# Mutations in a minibinder against a bacterial MEDS domain-containing protein

The starting design is a 66-residue minibinder that rests two helices and the long loop between them against a bacterial MEDS domain-containing protein.

Starting design: MDEEFKELLKEAYKKYVKDGKYNESDFPYEDGDYPPPNPKAQSEENVVRFFKYLYRRFFGEDIDDL

Target, possibly a single domain of the full protein: MHIQTSDQPSLDLGFGEYTCNWGVHLCGLYETDKERDAIIFGFLAQGAKVGDLQLYCPAERSREDFESKMSAACPHCGPKLKDQEVFRISSARDLYYPDGTFSPWAMEDGLNAFYEQSRDQGGPNIRATAEMVWALETIPGVEHLMAYESRLNYFIKGKPWVSICLYNVAKFDGKTIMKVLQTHPYIISQGVISANPFFVDPDIWLSKNAPEFMNRDE

In silico complex, binder last:
């Protein structure tokens, strides 16, 4: 017998008038800065409005450019964008490979520390979004990125957490995009959320593609 | 573009859309641990838009010309 949490609170995604269940891992596909920013600005502005704890990782733009455009797009967001207790903007280096190597386990440890921070702050809901083009660079361990993406579905299930991983389809090849589709249950493209028939349950995906990441050995 | 990826998109589109068998319950996560983020995400219109976006982006063609 399966217990489904049908009464979970939903969140307003801040774009396209969509709401979303908590504990969901979405992939945003885009080709242009305009498409990307429509997702990011809507999502983060709504989080600021309702007081969510937020994490943003830019990779195609500077912090200064984001802050400038976000302030213009969301006039009331300015104070919260400056408050690092409720809004963290992090470089890909600091978030994904702070020691110079990407590791799914180290990444999960970092996300768990961020989750525990939210619990210590009284349990605000969490919104996370990241521009994934940093993964196109030569970084030790980056070959394990899709194992992390698959595992993220385990990590956020049952938590008051929504993540949007943003992939530039003009820069990633089709082989990589297929694995992205296999690891994200829902897709955002052209401002629209879609179910994703290519998604593969992490139990299956990891056992086939990355069995060393099914269970953590210390 | 990888011919394998093209064939996977065409086969999935045929299975879920063109054969007139679109059914939200056929998606691998509908009955499981990954409930839809909202009812609109599972609409046929949104799923069709997703397939058209991918196929045009990677192959420069309209998937409805299959």
């Amino acid at each position: 017998m399966h217990i489904q949490t049908s009464d979970q609170p939903s969140l307003d995604l801040g774009f396209g008038e969509y709401t979303c269940n908590w504990g969901v891992h979405l992939c945003g596909l885009y080709e242009t800065d305009k498409e990307r920013d429509a997702i990011i600005f809507g999502f983060l502005a709504q989080g600021a409005k309702v007081g969510d704890l937020q994490l943003y990782c830019p990779a195609e733009r500077s912090r200064e450019d984001f802050e400038s455009k976000m302030s213009a797009a969301c006039p009331h967001c300015g104070p919260k964008l400056k408050d690092q207790e409720v809004f963290r903007i992090s470089s890909a280096r600091d978030l994904y490979y702070p020691d110079g190597t990407f590791s799914p386990w180290a990444m999960e440890d970092g996300l768990n520390a961020f989750y525990e921070q939210s619990r210590d702050q009284g349990g605000p809901n969490i919104r996370a979004t990241a521009e994934m083009v940093w993964a196109l660079e030569t970084i030790p361990g980056v070959e394990h990125l899709m194992a992390y993406e698959s595992r993220l579905n385990y990590f956020i299930k049952g938590k008051p957490w929504v993540s949007i991983c943003l992939y530039n389809v003009a820069k990633f090849d089709g082989k990589t995009i297929m694995k992205v589709l296999q690891t994200h249950p829902y897709i955002i493209s052209q401002g629209v959320i879609s179910a994703n028939p290519f998604f593969v349950d992490p139990d299956i995906w990891l056992s086939k593609n990355a069995p060393e990441f099914m269970n953590r050995d210390e | 573009m990888d011919e394998e990826f093209k064939e996977l998109l065409k086969e999935a589109y045929k299975k879920y859309v063109k054969d007139g068998k679109y059914n939200e319950s056929d998606f691998p996560y509908e009955d499981g641990d990954y409930p839809p983020p909202n009812p609109k995400a599972q609409s046929e219109e949104n799923v069709v838009r997703f397939f058209k976006y991918l196929y045009r982006r990677f192959f420069g063609e309209d998937i409805d010309d299959l």

Binder helix 1 lays F5, L8, L9 and A12 against a hydrophobic patch around target M178 and F198. In the loop, binder Y29 and Y34 meet target F199, P36 and P37 lie along target Y186, and A41 makes a backbone hydrogen bond with target A195. Helix 2 sets F50 among target L181, I187 and F198, while its R57 forms a salt bridge with target E31.

Every structure and outcome here comes from computational prediction, and none from a laboratory measurement. Mutated positions always belong to the binder, and the starting design is the first running best.

Trial 1. Mutating K to L at position 40, A to I at 41, N to Y at 46 and F to M at 58 makes the modelled interaction far weaker. The variant cannot be placed reliably, so its contacts are unknown. Binder A41 and N46 originally hydrogen bond to the target backbone at A195 and I193. Larger side chains may obstruct that close approach, although no single mutation can be blamed.

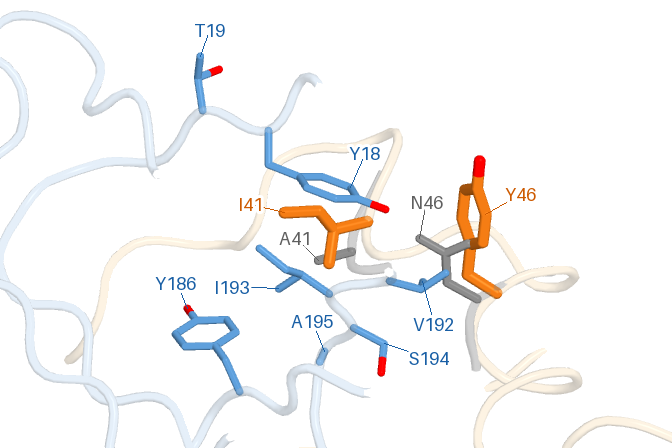
A to I at 41 and N to Y at 46 near target Y186, I193 and A195, with old side chains gray, new ones orange and target residues blue. Here and below, any dashes link polar atoms that lie close in one sampled model; the discussion ignores those that don't recur across predictions.

Trial 2. With L to S at position 8, P to L at 28, Y to L at 29 and P to E at 37, the design scores below the running best. Binder L29 still touches target F199 but lacks tyrosine's hydrogen bond to target N196. Binder S8 only grazes target M178, L28 leaves target P197, and E37 gives up target C20 and Y186. The cost may be spread over these losses.

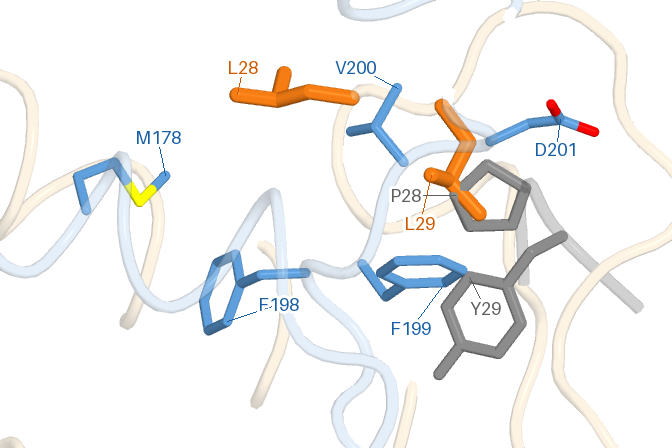
Y to L at 29 and P to L at 28 near target F198 and F199, with the old binder laid onto the new pose.

Trial 3. P to M at position 28 and K to E at 40 leave predicted affinity about the same. The methionine has no lasting contact with target P197, and the glutamate only brushes target Y18. Neither original contact appears essential.

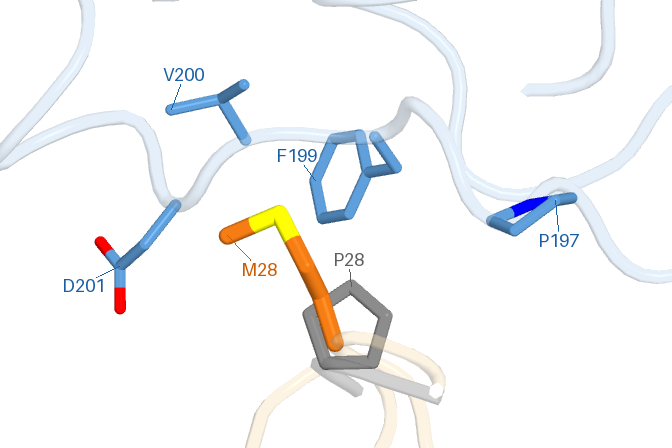
P to M at 28, with target P197, F199, V200 and D201.

Trial 4. The combination of Y to V at position 34, P to I at 36, K to V at 40 and R to Y at 49 is strongly disfavored by the calculation. No dependable pose emerges. In the running best, binder Y34 spans target N153, P185, F199 and P202, and binder P36 sits against target Y186. Losing both a broad ring and a rigid proline could unseat the loop, though the other mutations may contribute.

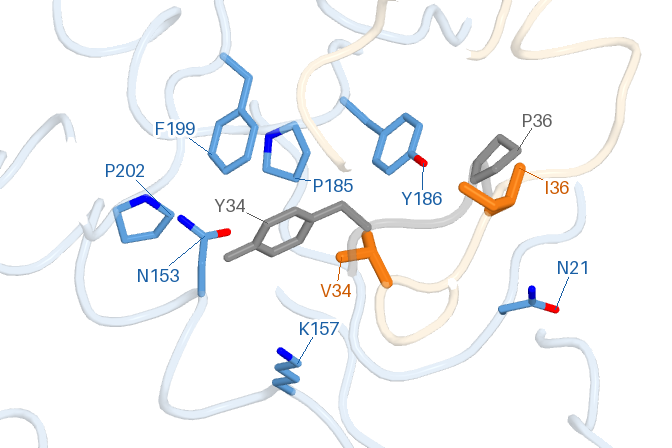
Y to V at 34 and P to I at 36, with target N21, P185, Y186 and F199.

Trial 5. A variant with P to D at position 37 and R to V at 49 scores about level with the running best. Valine keeps arginine's contact with target V192, so that contact seems to need no charge. Aspartate loses proline's snug fit against target C20 and Y186, and the binder's R57 salt bridge disappears. New hydrogen bonds from binder N46 and Y53 may compensate.

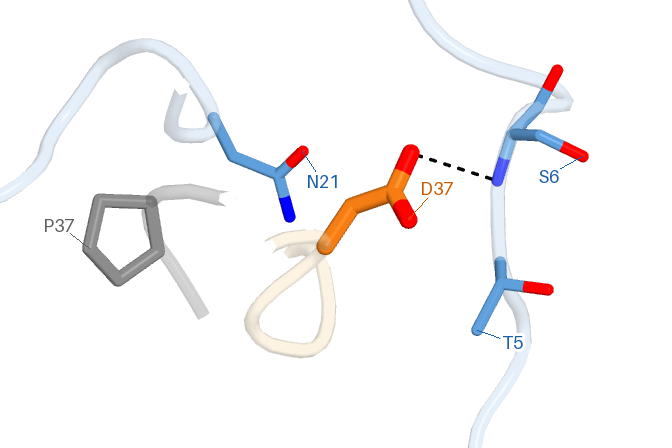
P to D at 37 near target T5, S6 and N21, with the old binder laid onto the new pose.

Trial 6. After Y to M at position 16 and F to Q at 50, predicted affinity is lower. Binder M16 loses the contact with target P197. Glutamine hydrogen bonds to target S189 and S194 but no longer covers target L181 and F198. Polar bonds are probably a poor exchange for burying that hydrophobic surface, but the two mutations are not tested separately.

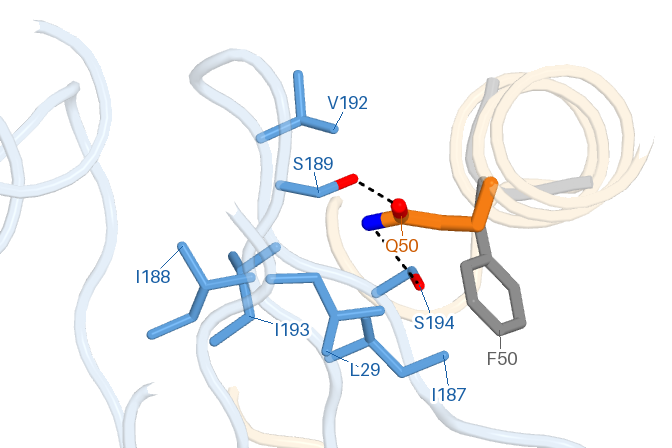
F to Q at 50, with target I187, S189 and S194.

Trial 7. With N to S at position 38 and Q to W at 42, the modelled interaction gets stronger. Serine trades a hydrogen bond to the backbone of target T19 for contact with target Y18. Tryptophan settles onto target A195, which glutamine hardly reached, and binder Y34 gains a hydrogen bond to target D201. The large ring may help seat the loop, though the credit belongs to the pair. Both mutations are carried forward in the new running best.

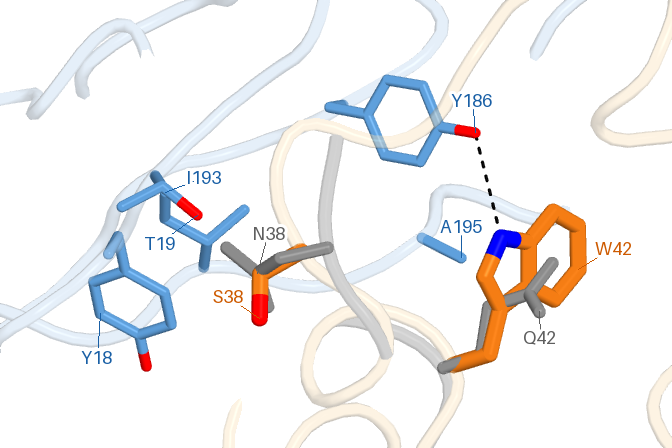
N to S at 38 and Q to W at 42, with target Y18, T19, Y186 and A195.

Trial 8. Changing P to M at position 28 and S to H at 38 gives a design that scores below the running best. Histidine still meets target Y18, but methionine leaves target P197 and binder Y34 loses its bond to target D201. The same methionine is tolerated in trial 3, which points tentatively to the bulkier histidine, although the background differs.

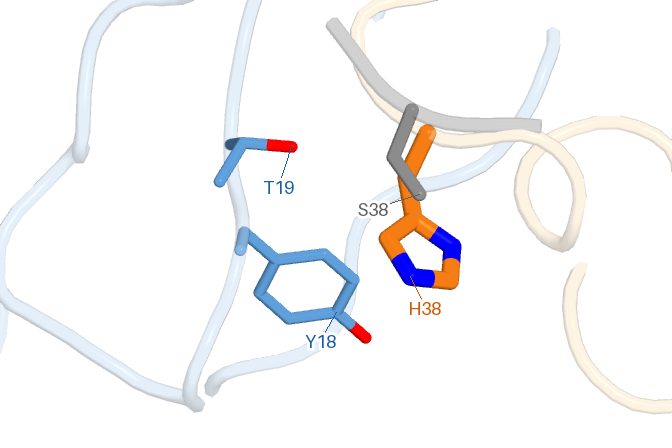
S to H at 38, with target Y18 and T19.

Trial 9. Y to R at position 53 and L to I at 54 make predicted affinity much lower. Arginine forms salt bridges with target E31 and E35 but abandons tyrosine's contacts with target L29 and V169. Isoleucine keeps target L29 and loses target L181, and some binder loop contacts also lapse. The new charge pairs apparently fail to offset the other changes.

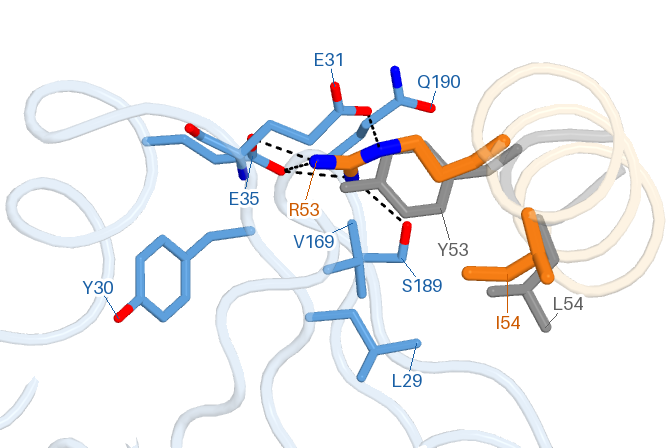
Y to R at 53 and L to I at 54, with target L29, E31, E35 and V169.

Trial 10. Pairing N to L at position 46 with R to E at 57 is heavily disfavored by the calculation. The binder's placement becomes uncertain. Leucine cannot make asparagine's side-chain hydrogen bonds to target Y18 and I193, and glutamate would put a negative charge beside target E31, the arginine's former partner. Either could account for the drop.

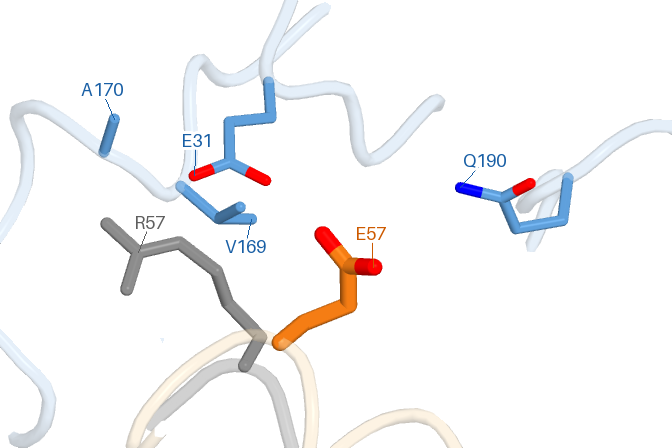
R to E at 57, with target E31, V169, A170 and Q190.

Trial 11. With A to R at position 12 and Y to E at 53, the modelled interaction is essentially unchanged. Binder R12 keeps target F198 and adds a hydrogen bond to the backbone of target P197. Binder E53 loses target L29 and V169 but bonds to target S189, while binder R57 gains a salt bridge to target E35. The ring at 53 thus seems replaceable, and its loss alone is unlikely to explain trial 9.

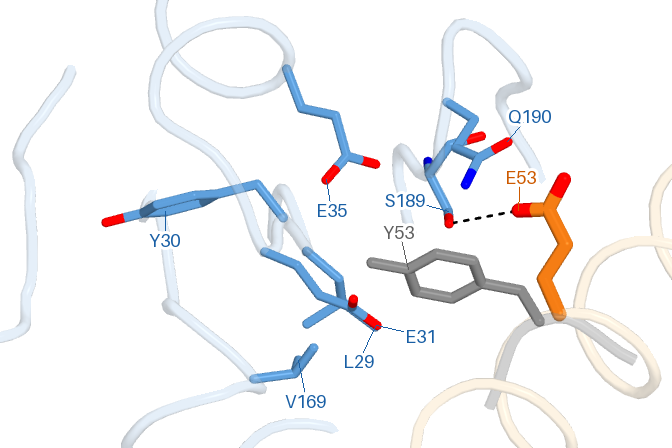
Y to E at 53, with target L29, V169, S189 and Q190.

Trial 12. Y to G at position 29 and S to D at 38 lower the predicted affinity. Glycine removes the side chain that lay against target P185, N196 and F199, and it probably loosens the loop. Binder P28 moves onto part of the vacated surface and D38 adds hydrogen bonds to target T19, apparently without making up the difference.

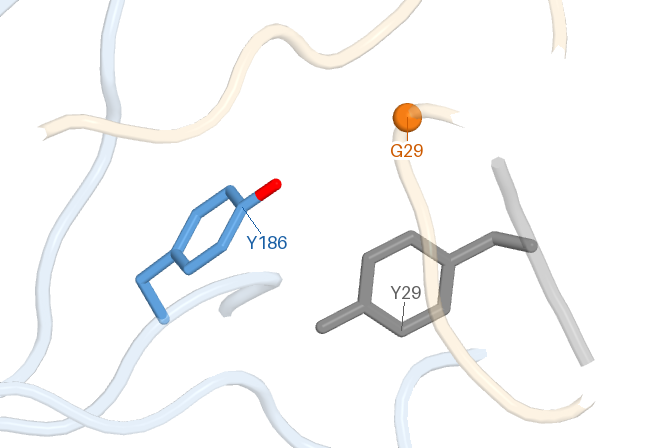
Y to G at 29 near target Y186, with the old binder laid onto the new pose.

Trial 13. The variant with E to S at position 4 and A to L at 41 scores far below the running best. Binder E4 has only a glancing contact with target M178 to lose. Leucine still touches target Y186 and I193, but alanine's backbone hydrogen bond with target A195 is gone. Together with trial 1, this suggests that bulk at 41 holds the two backbones apart.

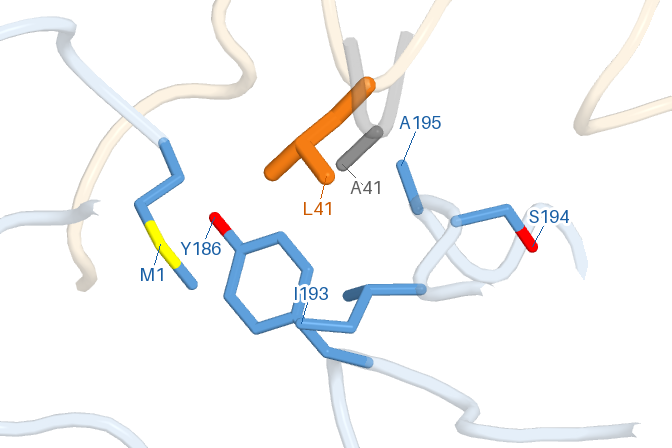
A to L at 41, with target Y186, I193, S194 and A195.

Trial 14. On mutating F to S at position 5, P to I at 28, D to Y at 33 and S to V at 38, the modelled interaction gets weaker. The binder shifts, bringing Y33 against target N153, Y154 and F199, and V38 against target V24 and Y186. Meanwhile binder S5 retains little of phenylalanine's hold around target M178, I28 leaves target P197, and Y29 loses its hydrogen bonds. The new contacts seem to come at the expense of established ones.

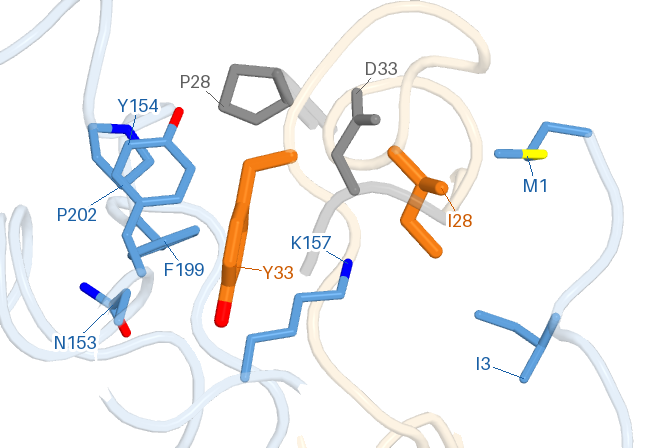
D to Y at 33 and P to I at 28 near target N153, K157 and F199, with the old binder laid onto the new pose.

Trial 15. F to M at position 5, P to E at 28, V to I at 47 and F to L at 51 make no appreciable difference to predicted affinity. Binder M5 touches target G174 and I177, and L51 keeps target F198. Binder I47 reaches target P197, perhaps covering for E28 and L51, which both leave it. Binder Y29 again loses its hydrogen bonds, so they do not seem indispensable.

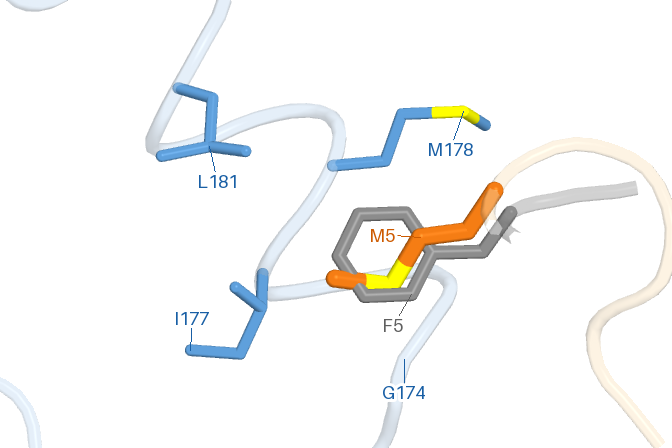
F to M at 5, with target G174, I177, M178 and L181.

Trial 16. With E to P at position 24, S to K at 25, F to L at 51 and F to T at 58, the design scores above the running best. Positions 24 and 25 make no steady contact before or after, and threonine gives up phenylalanine's contacts around target V169 and I177. Binder L51 stays on target F198, now joined by binder F5 and L54. Closer gathering around that ring or a stiffer loop might help, but the contacts do not clearly explain the gain. All four mutations enter the running best.

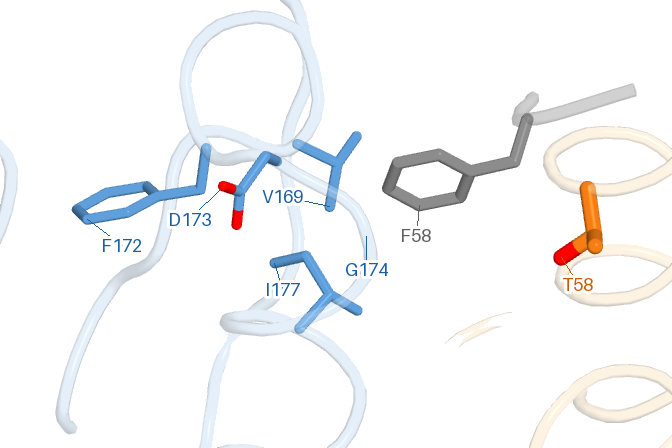
F to T at 58, with target V169, D173, G174 and I177.

Trial 17. Combining D to S at position 2 with P to V at 37 is disfavored by the calculation. Serine adds only a faint contact with target M178. Valine keeps proline's contacts with target V24, Y186 and I193 but loses the backbone hydrogen bonds to target T19 and C20. Proline may help shape this version of the loop, though trial 5 shows it can be replaced in another setting.

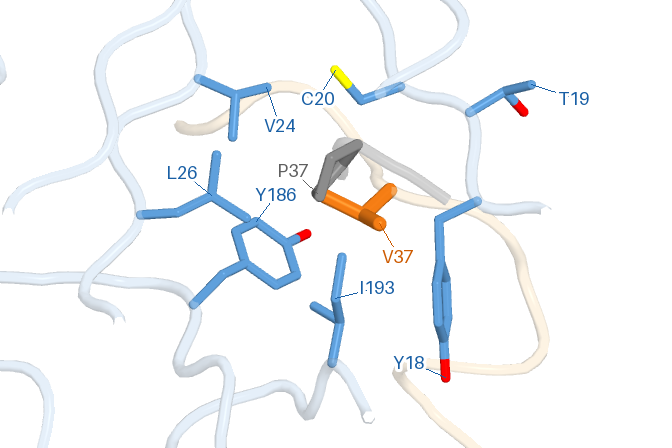
P to V at 37, with target T19, C20, V24 and Y186.

Trial 18. After D to M at position 2, Y to L at 29, S to R at 38 and K to R at 40, predicted affinity is far lower. There is no trustworthy pose from which to read new contacts. Beforehand, binder D2 is off the interface, S38 and K40 touch target E17, and Y29 lies against target P185, N196 and F199. Losing the tyrosine fits trials 2 and 12, and the arginines may also crowd the loop.

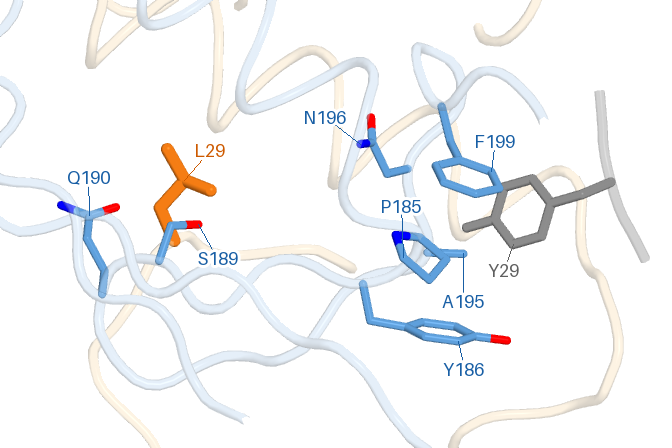
Y to L at 29 near target P185, N196 and F199, with the variant laid onto the earlier design's pose.

The best design overall is the one from trial 16, which scores far above the start and has a confidently predicted interface. It carries E to P at position 24, S to K at 25, N to S at 38, Q to W at 42, F to L at 51 and F to T at 58.

Final design: MDEEFKELLKEAYKKYVKDGKYNPKDFPYEDGDYPPPSPKAWSEENVVRFLKYLYRRTFGEDIDDL

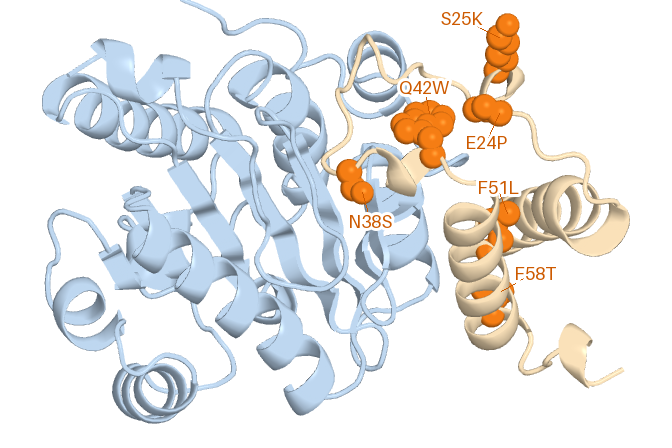
The whole final complex, with the target pale blue, the binder pale orange and side chains that differ from the start as orange spheres.

Since every trial combines mutations, preferences at single positions are inferences. The predictions favor hydrophobic cover for target M178, L181 and F198, supplied by binder F5, L9, F50, L51 and L54. In the binder loop they favor tyrosines at 29 and 34 against target P185 and F199, a small alanine at 41 beside target A195, and serine at 38 together with tryptophan at 42. Prolines at 36 and 37 are the safer choice along target Y186. On helix 2 they favor a hydrogen-bonding asparagine at 46 and a positive arginine at 57 facing target E31.

Binder positions 12, 28, 49, 53 and 58 each accept at least one quite different side chain. The predictions argue against bulk at 41, smaller residues at 29 or 34, polar residues at 5 or 50, hydrophobic ones at 46, an acid at 57, and arginine at 53 paired with isoleucine at 54.